# Side-chain requirements for a minibinder against an RpiR-type helix-turn-helix protein

An arginine, long and positively charged, projects from a helix of the target right beside a tyrosine ring. The surface around it is the site considered here, and it belongs to a bacterial HTH rpiR-type domain-containing protein. The binder is a helical miniprotein of 65 residues.

Target sequence: MIMDKLNDVTNSYKKNSTFYILSLFFQEHIHEIPYITMDEVAIRTFVSKSQISKYVRYLDYKTYIDFKDACLEYLESLERRRHDFDVYDNMKDNILNFTNTMIYFLNSLTNSLDYNRLELLIKQLTSANTIYVFAQGDARYLCHQIQTELQVINKNVIICDVDFNHSYDINDNDLLLVLSIDGNTFKYNKRVVKRLEETNGTKWLISCQSNIRFKGKQLHVPIQYEKFNAYFFKYVIDLLILNLKQTY

Starting binder sequence: MTEDEIDALIAAFLDDPDAFADEAVLSALYDALLDHRGNPAAMEILDRFGHEDYETVLRRPRERR

Predicted complex (target, then binder):
Amino acid sequence: MIMDKLNDVTNSYKKNSTFYILSLFFQEHIHEIPYITMDEVAIRTFVSKSQISKYVRYLDYKTYIDFKDACLEYLESLERRRHDFDVYDNMKDNILNFTNTMIYFLNSLTNSLDYNRLELLIKQLTSANTIYVFAQGDARYLCHQIQTELQVINKNVIICDVDFNHSYDINDNDLLLVLSIDGNTFKYNKRVVKRLEETNGTKWLISCQSNIRFKGKQLHVPIQYEKFNAYFFKYVIDLLILNLKQTY
Amino acid sequence: MTEDEIDALIAAFLDDPDAFADEAVLSALYDALLDHRGNPAAMEILDRFGHEDYETVLRRPRERR
Repeated sequence: MIMDKLNDVTNSYKKNSTFYILSLFFQEHIHEIPYITMDEVAIRTFVSKSQISKYVRYLDYKTYIDFKDACLEYLESLERRRHDFDVYDNMKDNILNFTNTMIYFLNSLTNSLDYNRLELLIKQLTSANTIYVFAQGDARYLCHQIQTELQVINKNVIICDVDFNHSYDINDNDLLLVLSIDGNTFKYNKRVVKRLEETNGTKWLISCQSNIRFKGKQLHVPIQYEKFNAYFFKYVIDLLILNLKQTY
Repeated sequence: MTEDEIDALIAAFLDDPDAFADEAVLSALYDALLDHRGNPAAMEILDRFGHEDYETVLRRPRERR
């Protein structure tokens, strides 16, 4: 999520621009950022505090402190990923443990999934003229999967920009599908959330988090082991695609 | 703020950038532009702020004339 925002700047701005310099600095020093002040950033980058303030607001953070909190959350998420699963000394035991754990929780997921909500989502995706997909962070690659797989059945799918900055002409015949595995967009990106809320048409959120305040319909991916959230989310997306292809 | 209001604000800024030199006024302008990124004129001004600091942005148009 934070890295997507930093990368978008480095992809969009010239290498000698202030915003490019700041994004590169934050990428290179990401491990330090939660612990350094805006004054320290200004000294090390030769960029004014005013410009740093504009930069973090451009990234949809209200303050530098909010930006630092997002950097800290990113670092904590990296640590969780490094140690997602118990590791044994034996490769075969590692493979068996991972596989058996996945089987157990996938079975639990199929018993907990809201099939009525899933059917409603499939119906509305099927009837939509254009499907707009949006995600930040780890879920973003799934937008590309959805676009590619639904093009096979002649669905028009548009992937929205990572900050939802463009004006999308979404009308009553279209559908906005928001993917947020852990709900971090809704926790850390209030400007993005505002833009999503202001969008017309049918809106859906898919998330492993059930406590998200979202103006639209939600499909909850039930979780019982947080370390598998990305796999469970992917699995539900695969089930969605499978059933969409069946109705065509 | 409506699209007509942001267009008027943008026109006012482009006509007299020095009227926006106060930090609080400039910050309010910047926040308004951020809320209207779908507006091409707003994005053009935001891009200028991303390339240069605010003081340079305010002075460059007038220094070039």

Each mutant is compared with the parent, meaning the best design up to that point. All structures and effects on binding are computed rather than measured.

## The binder's central helices

If we introduce Phe49→Tyr/Glu52→Asp into the starting design, the prediction is looser binding. One change adds a hydroxyl to a ring on helix 4, and the other shortens an acidic side chain in the following loop. Neither parent nor mutant can be placed reliably on the target, so contacts offer no explanation, and the two changes cannot be judged separately. Both are discarded.

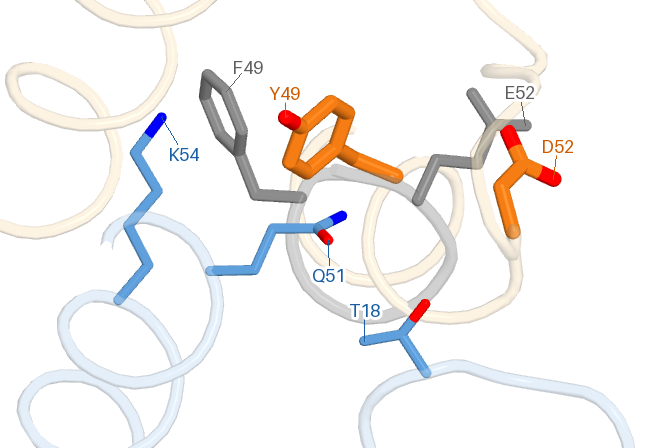
Phe49→Tyr/Glu52→Asp, with old side chains in gray, new ones in orange, and target Thr18, Gln51 and Lys54 in blue. Throughout, dashed lines are the polar contacts of just the one model drawn; the discussion ignores those that don't recur across predictions.

When Asp31→Glu/Leu34→Trp is applied, contact with the target is expected to weaken. Both changes lie on helix 3, about a turn apart, and both add bulk, especially the tryptophan. The binding geometry remains uncertain, leaving it unclear whether size is the problem or which change is responsible. The starting design stays as parent.

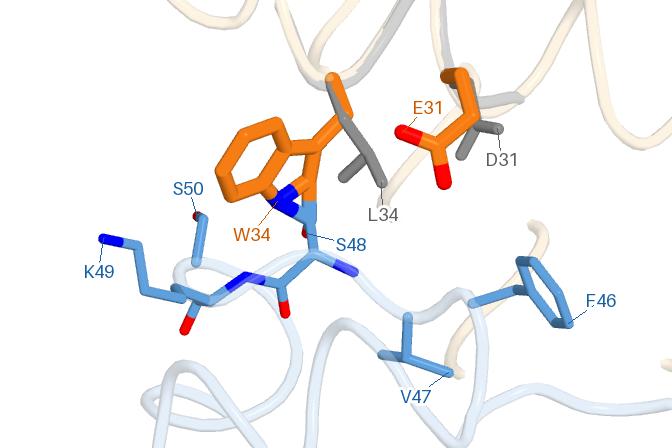
Asp31→Glu/Leu34→Trp, with the old binder superimposed on the new pose, beside target Phe46, Val47, Ser48, Lys49 and Ser50.

The Leu34→Met mutant, modelled in complex with the target, is seemingly a weaker binder. Methionine keeps this helix 3 position hydrophobic but replaces a branched side chain with a more flexible one. Again there is no dependable structure from which to read a cause, and leucine is retained.

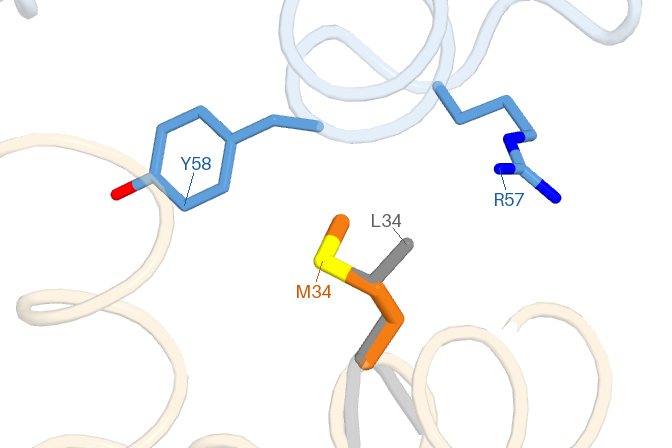
Leu34→Met, with the old binder superimposed on the new pose, beside target Arg57 and Tyr58.

## Where helix 4 leads into helix 5

Tyr54→Asp appears to improve predicted binding greatly. The binder now adopts a well-defined position, in which its Asp54, on helix 5, hydrogen-bonds to target Ser50 and forms a salt bridge with target Lys54. A compact carboxylate can serve both a hydroxyl and an ammonium group, which probably suits this polar patch better than a bulky, neutral ring does. This mutant becomes the parent.

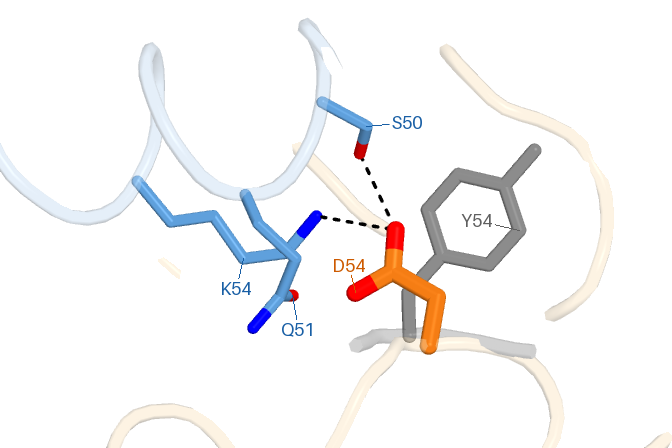
Tyr54→Asp, shown with target Ser50, Gln51 and Lys54.

In the Asp54→Asn mutant, the modelled interaction with the target is weakened. Asparagine has nearly the same shape as aspartate and hydrogen-bonds to both Ser50 and Lys54 of the target, but its neutral amide cannot form the salt bridge. A new hydrogen bond from binder Glu23 to target Ser50 does not make up the difference. The comparison suggests that the charge itself matters, and Asp54 is kept.

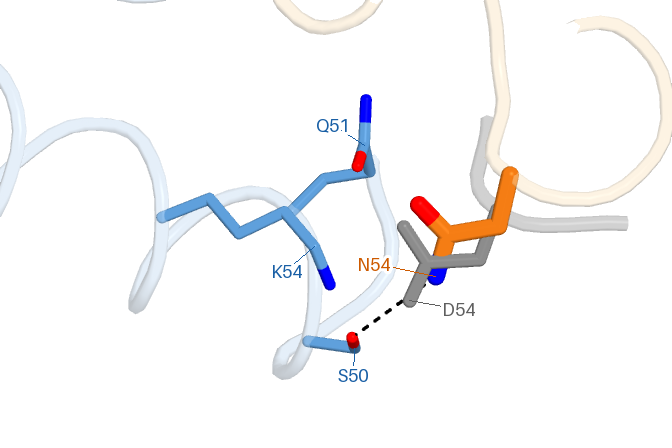
Asp54→Asn, shown with target Ser50, Gln51 and Lys54.

What His51→Glu does to predicted binding, relative to the parent, is essentially nothing. The histidine, on helix 4, rests against target Tyr13, Lys14 and Ser17, and glutamate keeps the contacts with Tyr13 and Ser17. It forms no salt bridge with Lys14, a reminder that placing an acid near a lysine does not ensure that they pair. The parent keeps His51.

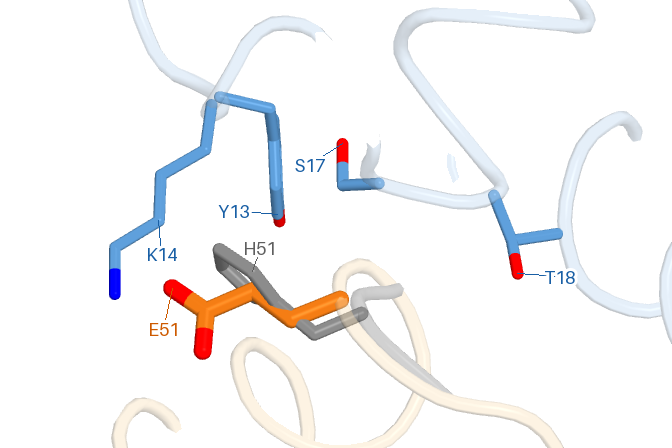
His51→Glu, shown with target Tyr13, Lys14, Ser17 and Thr18.

## Along the target's helical face

If we introduce Tyr30→Phe, the computed result is looser binding. In the parent, this helix 3 tyrosine lies against target Lys54 and Arg57 and hydrogen-bonds to the backbone of that lysine. Phenylalanine preserves the packing but lacks the hydroxyl for the bond. Elsewhere, binder Asp31 comes into contact with target Arg57, while binder Arg37 loses its packing against target Tyr58. The hydroxyl plausibly helps to hold helix 3 in register, and the tyrosine stays.

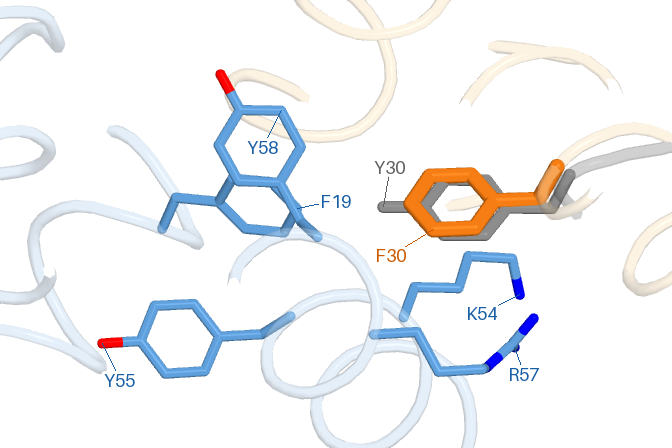
Tyr30→Phe, shown with target Phe19, Lys54, Tyr55, Arg57 and Tyr58.

When Arg37→Gln is applied, the association is predicted to weaken sharply. Arg37 reaches from the loop after helix 3 to hydrogen-bond with the backbone of target Tyr58, and it also lies against that residue and target Asn165. With glutamine, the binder no longer has a credible placement. Although polar, glutamine is shorter and uncharged, so it may be unable to reproduce these contacts. The change is rejected.

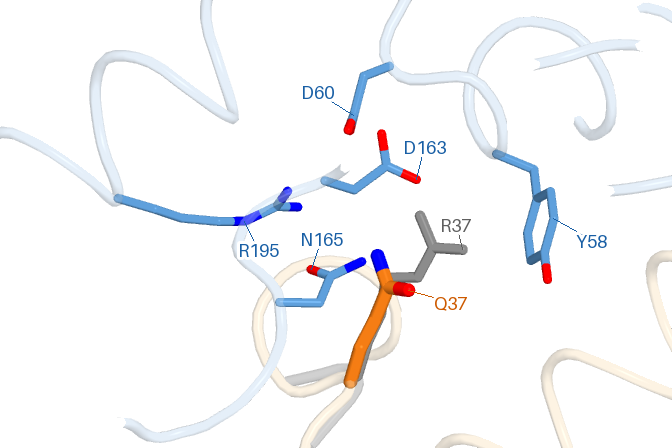
Arg37→Gln, with the mutant overlaid on the parent's pose, beside target Tyr58, Asp60, Asp163, Asn165 and Arg195.

Modelled with the target, the Phe49→Leu mutant is seemingly a much weaker binder. The parent's phenylalanine, on helix 4, presses against target Lys54, whereas the leucine mutant has no well-determined binding mode. A lysine offers a stretch of hydrocarbon as well as a charge, and a flat ring may cover it better than a smaller, branched side chain. The earlier tyrosine at this position came with a second change, so it does not establish whether another ring would serve. Phe49 is retained.

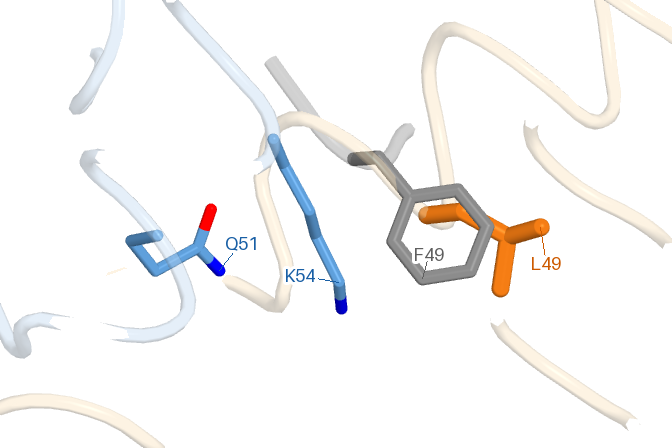
Phe49→Leu, shown with target Gln51 and Lys54.

Ser27→Asp appears to have no appreciable effect on computed binding. On helix 3, the serine's hydrogen bond to target Arg57 gives way to a salt bridge with the same residue. One polar interaction replaces another, and the cost of stripping water from the carboxylate may offset its added attraction. Serine remains in the parent.

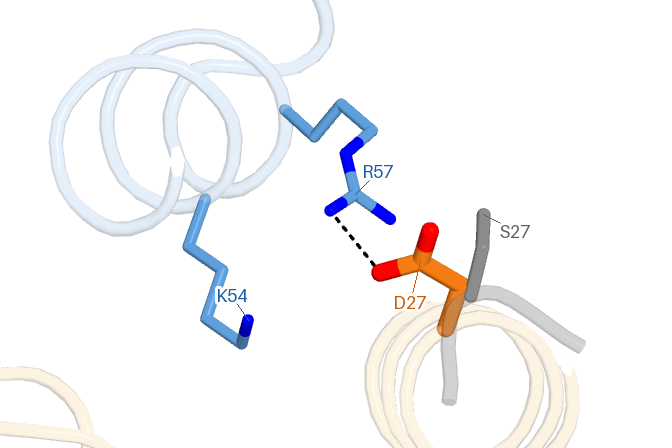
Ser27→Asp, shown with target Lys54 and Arg57.

In the Asp35→Gly mutant, the predicted interaction is severely weakened. Asp35 only grazes target Arg191 in the parent, yet without it the arrangement of the complex becomes uncertain. So slight a contact does not explain so large a loss. Glycine may destabilize helix 3 through its backbone flexibility, or removing the acid may lessen attraction to a basic part of the target. The change is not carried forward.

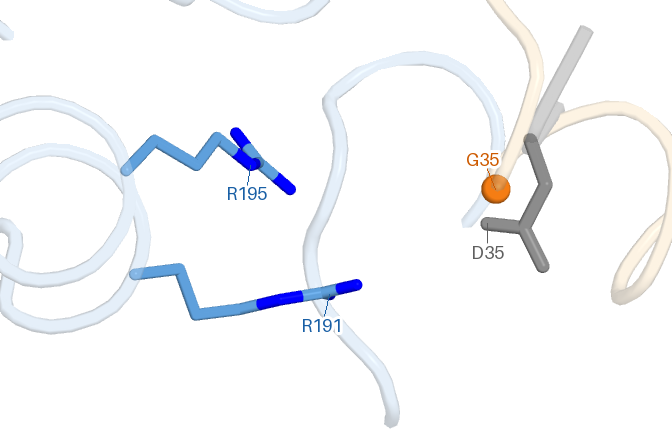
Asp35→Gly, shown with target Arg191 and Arg195.

What Arg37→Leu does to modelled binding is reduce it greatly. As with glutamine, no trustworthy complex emerges to replace the one in which the loop arginine meets target Tyr58 and Asn165. Leucine offers hydrophobic surface but no side-chain hydrogen bond. Since neither a polar nor a nonpolar substitute suffices, the position probably depends on arginine's combination of reach, charge and hydrogen bonding. Arg37 stays.

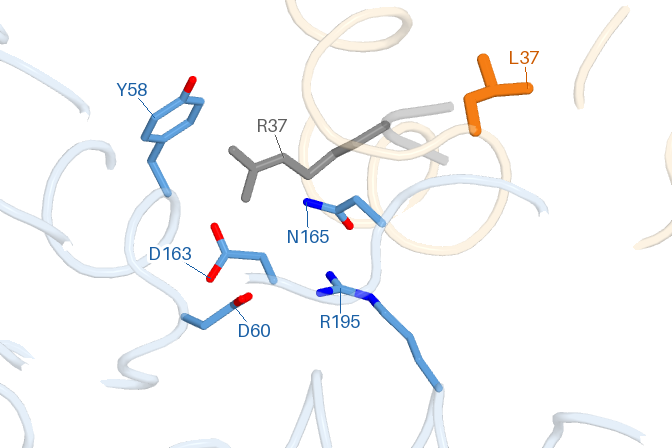
Arg37→Leu, with the mutant overlaid on the parent's pose, beside target Tyr58, Asp60, Asp163, Asn165 and Arg195.

If we introduce Asp35→Glu, predicted binding holds steady. Glutamate makes no persistent contact in place of the aspartate's light touch on target Arg191, and binder Leu34 also loses its packing against that arginine. Set beside the glycine result, this suggests that position 35 contributes through helix stability or general negative charge more than through a particular contact. The parent is unchanged.

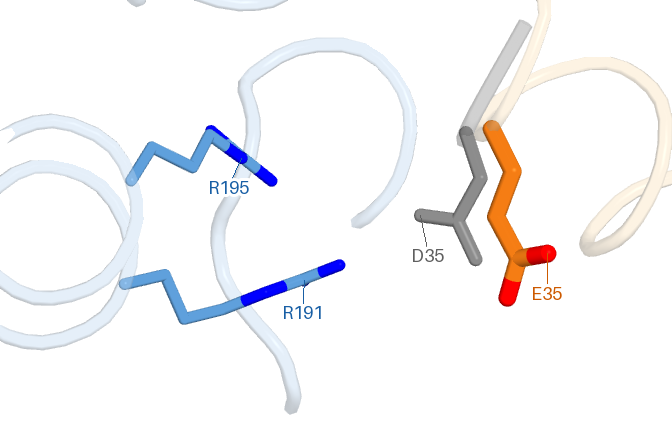
Asp35→Glu, shown with target Arg191 and Arg195.

## Helix 4 and the target's aromatic residues

When Gly50→Ala/Glu52→His is applied, binding is expected to strengthen. Position 50, on helix 4, keeps its main-chain hydrogen bonds to the backbone of target Thr18 and Phe19, and the new methyl group settles against target Tyr13 and Phe19. In the adjoining loop, the backbone at position 52 hydrogen-bonds to target Gln51 with either side chain. Binder Leu26 loses contact with target Lys54, as does binder His51 with target Lys14. The added packing and alanine's preference for helices offer a plausible explanation, but neither change is tested alone, so the gain belongs to the pair. Both pass into the new parent.

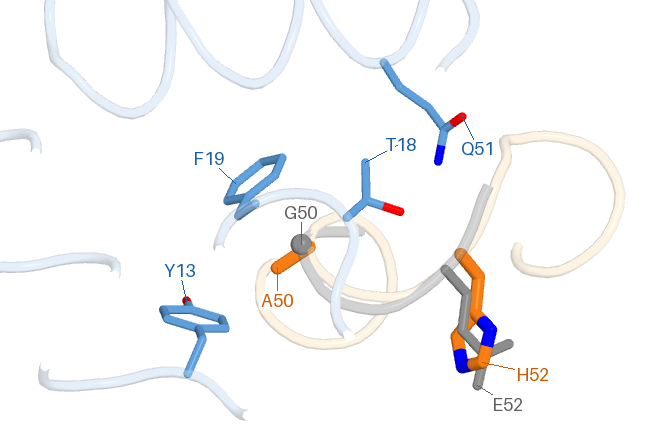
Gly50→Ala/Glu52→His, shown with target Tyr13, Thr18, Phe19 and Gln51.

The Leu46→Ile mutant, modelled in the complex, is seemingly a stronger binder. Leucine at this helix 4 position has no lasting contact with the target, whereas isoleucine meets target Tyr58. The two are isomers, so the benefit probably comes from shape, with the branch nearer the backbone presenting hydrophobic surface to the ring. The backbone of binder Ser27 also gains a hydrogen bond to target Arg57, which may reflect a small adjustment across the interface. The change is kept.

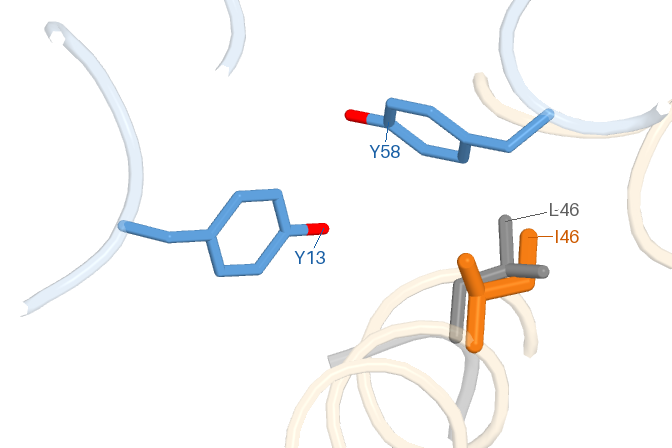
Leu46→Ile, shown with target Tyr13 and Tyr58.

## The interface as a whole

The best design of the series carries Leu46→Ile/Gly50→Ala/Glu52→His/Tyr54→Asp. It is predicted to bind far better than the starting design, and its interface is modelled with confidence.

Final binder sequence: MTEDEIDALIAAFLDDPDAFADEAVLSALYDALLDHRGNPAAMEIIDRFAHHDDETVLRRPRERR

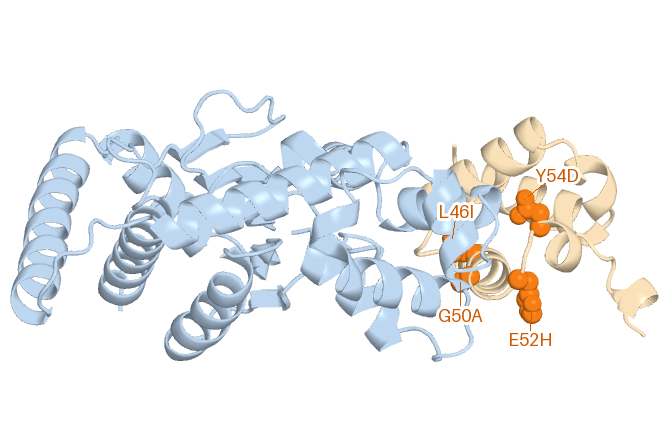
The whole final complex, with the target in pale blue, the binder in pale orange, and the side chains that differ from the start as orange spheres.

The predictions favor a binder that meets this largely basic surface with well-placed acids. The clearest case is Asp54, opposite target Ser50 and Lys54, where both tyrosine and asparagine fare worse. In the final model, binder Asp31 also forms salt bridges with target Arg57 and Arg191, and binder Asp35 pairs with Arg191. Position 37 instead calls for arginine, which engages target Tyr58 and Asn165 and pairs with target Asp60, despite lying near the like charge of target Arg195.

Between these charges, the models favor close packing. Binder Tyr30 and Phe49 both lie against target Lys54, the tyrosine adding a hydrogen bond to its backbone, while Leu34 and Ile46 meet target Tyr58. Alanine at position 50, favored together with His52, fits against target Tyr13 and Phe19 while preserving the main-chain hydrogen bonds.

There is some latitude, since aspartate at position 27 and glutamate at 35 or 51 each leave predicted binding about level. The changes to avoid, on these predictions, are neutralizing Asp54, removing the hydroxyl of Tyr30 and exchanging Leu34 for methionine. Costlier still are leucine at position 49, glycine at position 35, and a shorter, uncharged side chain in place of Arg37.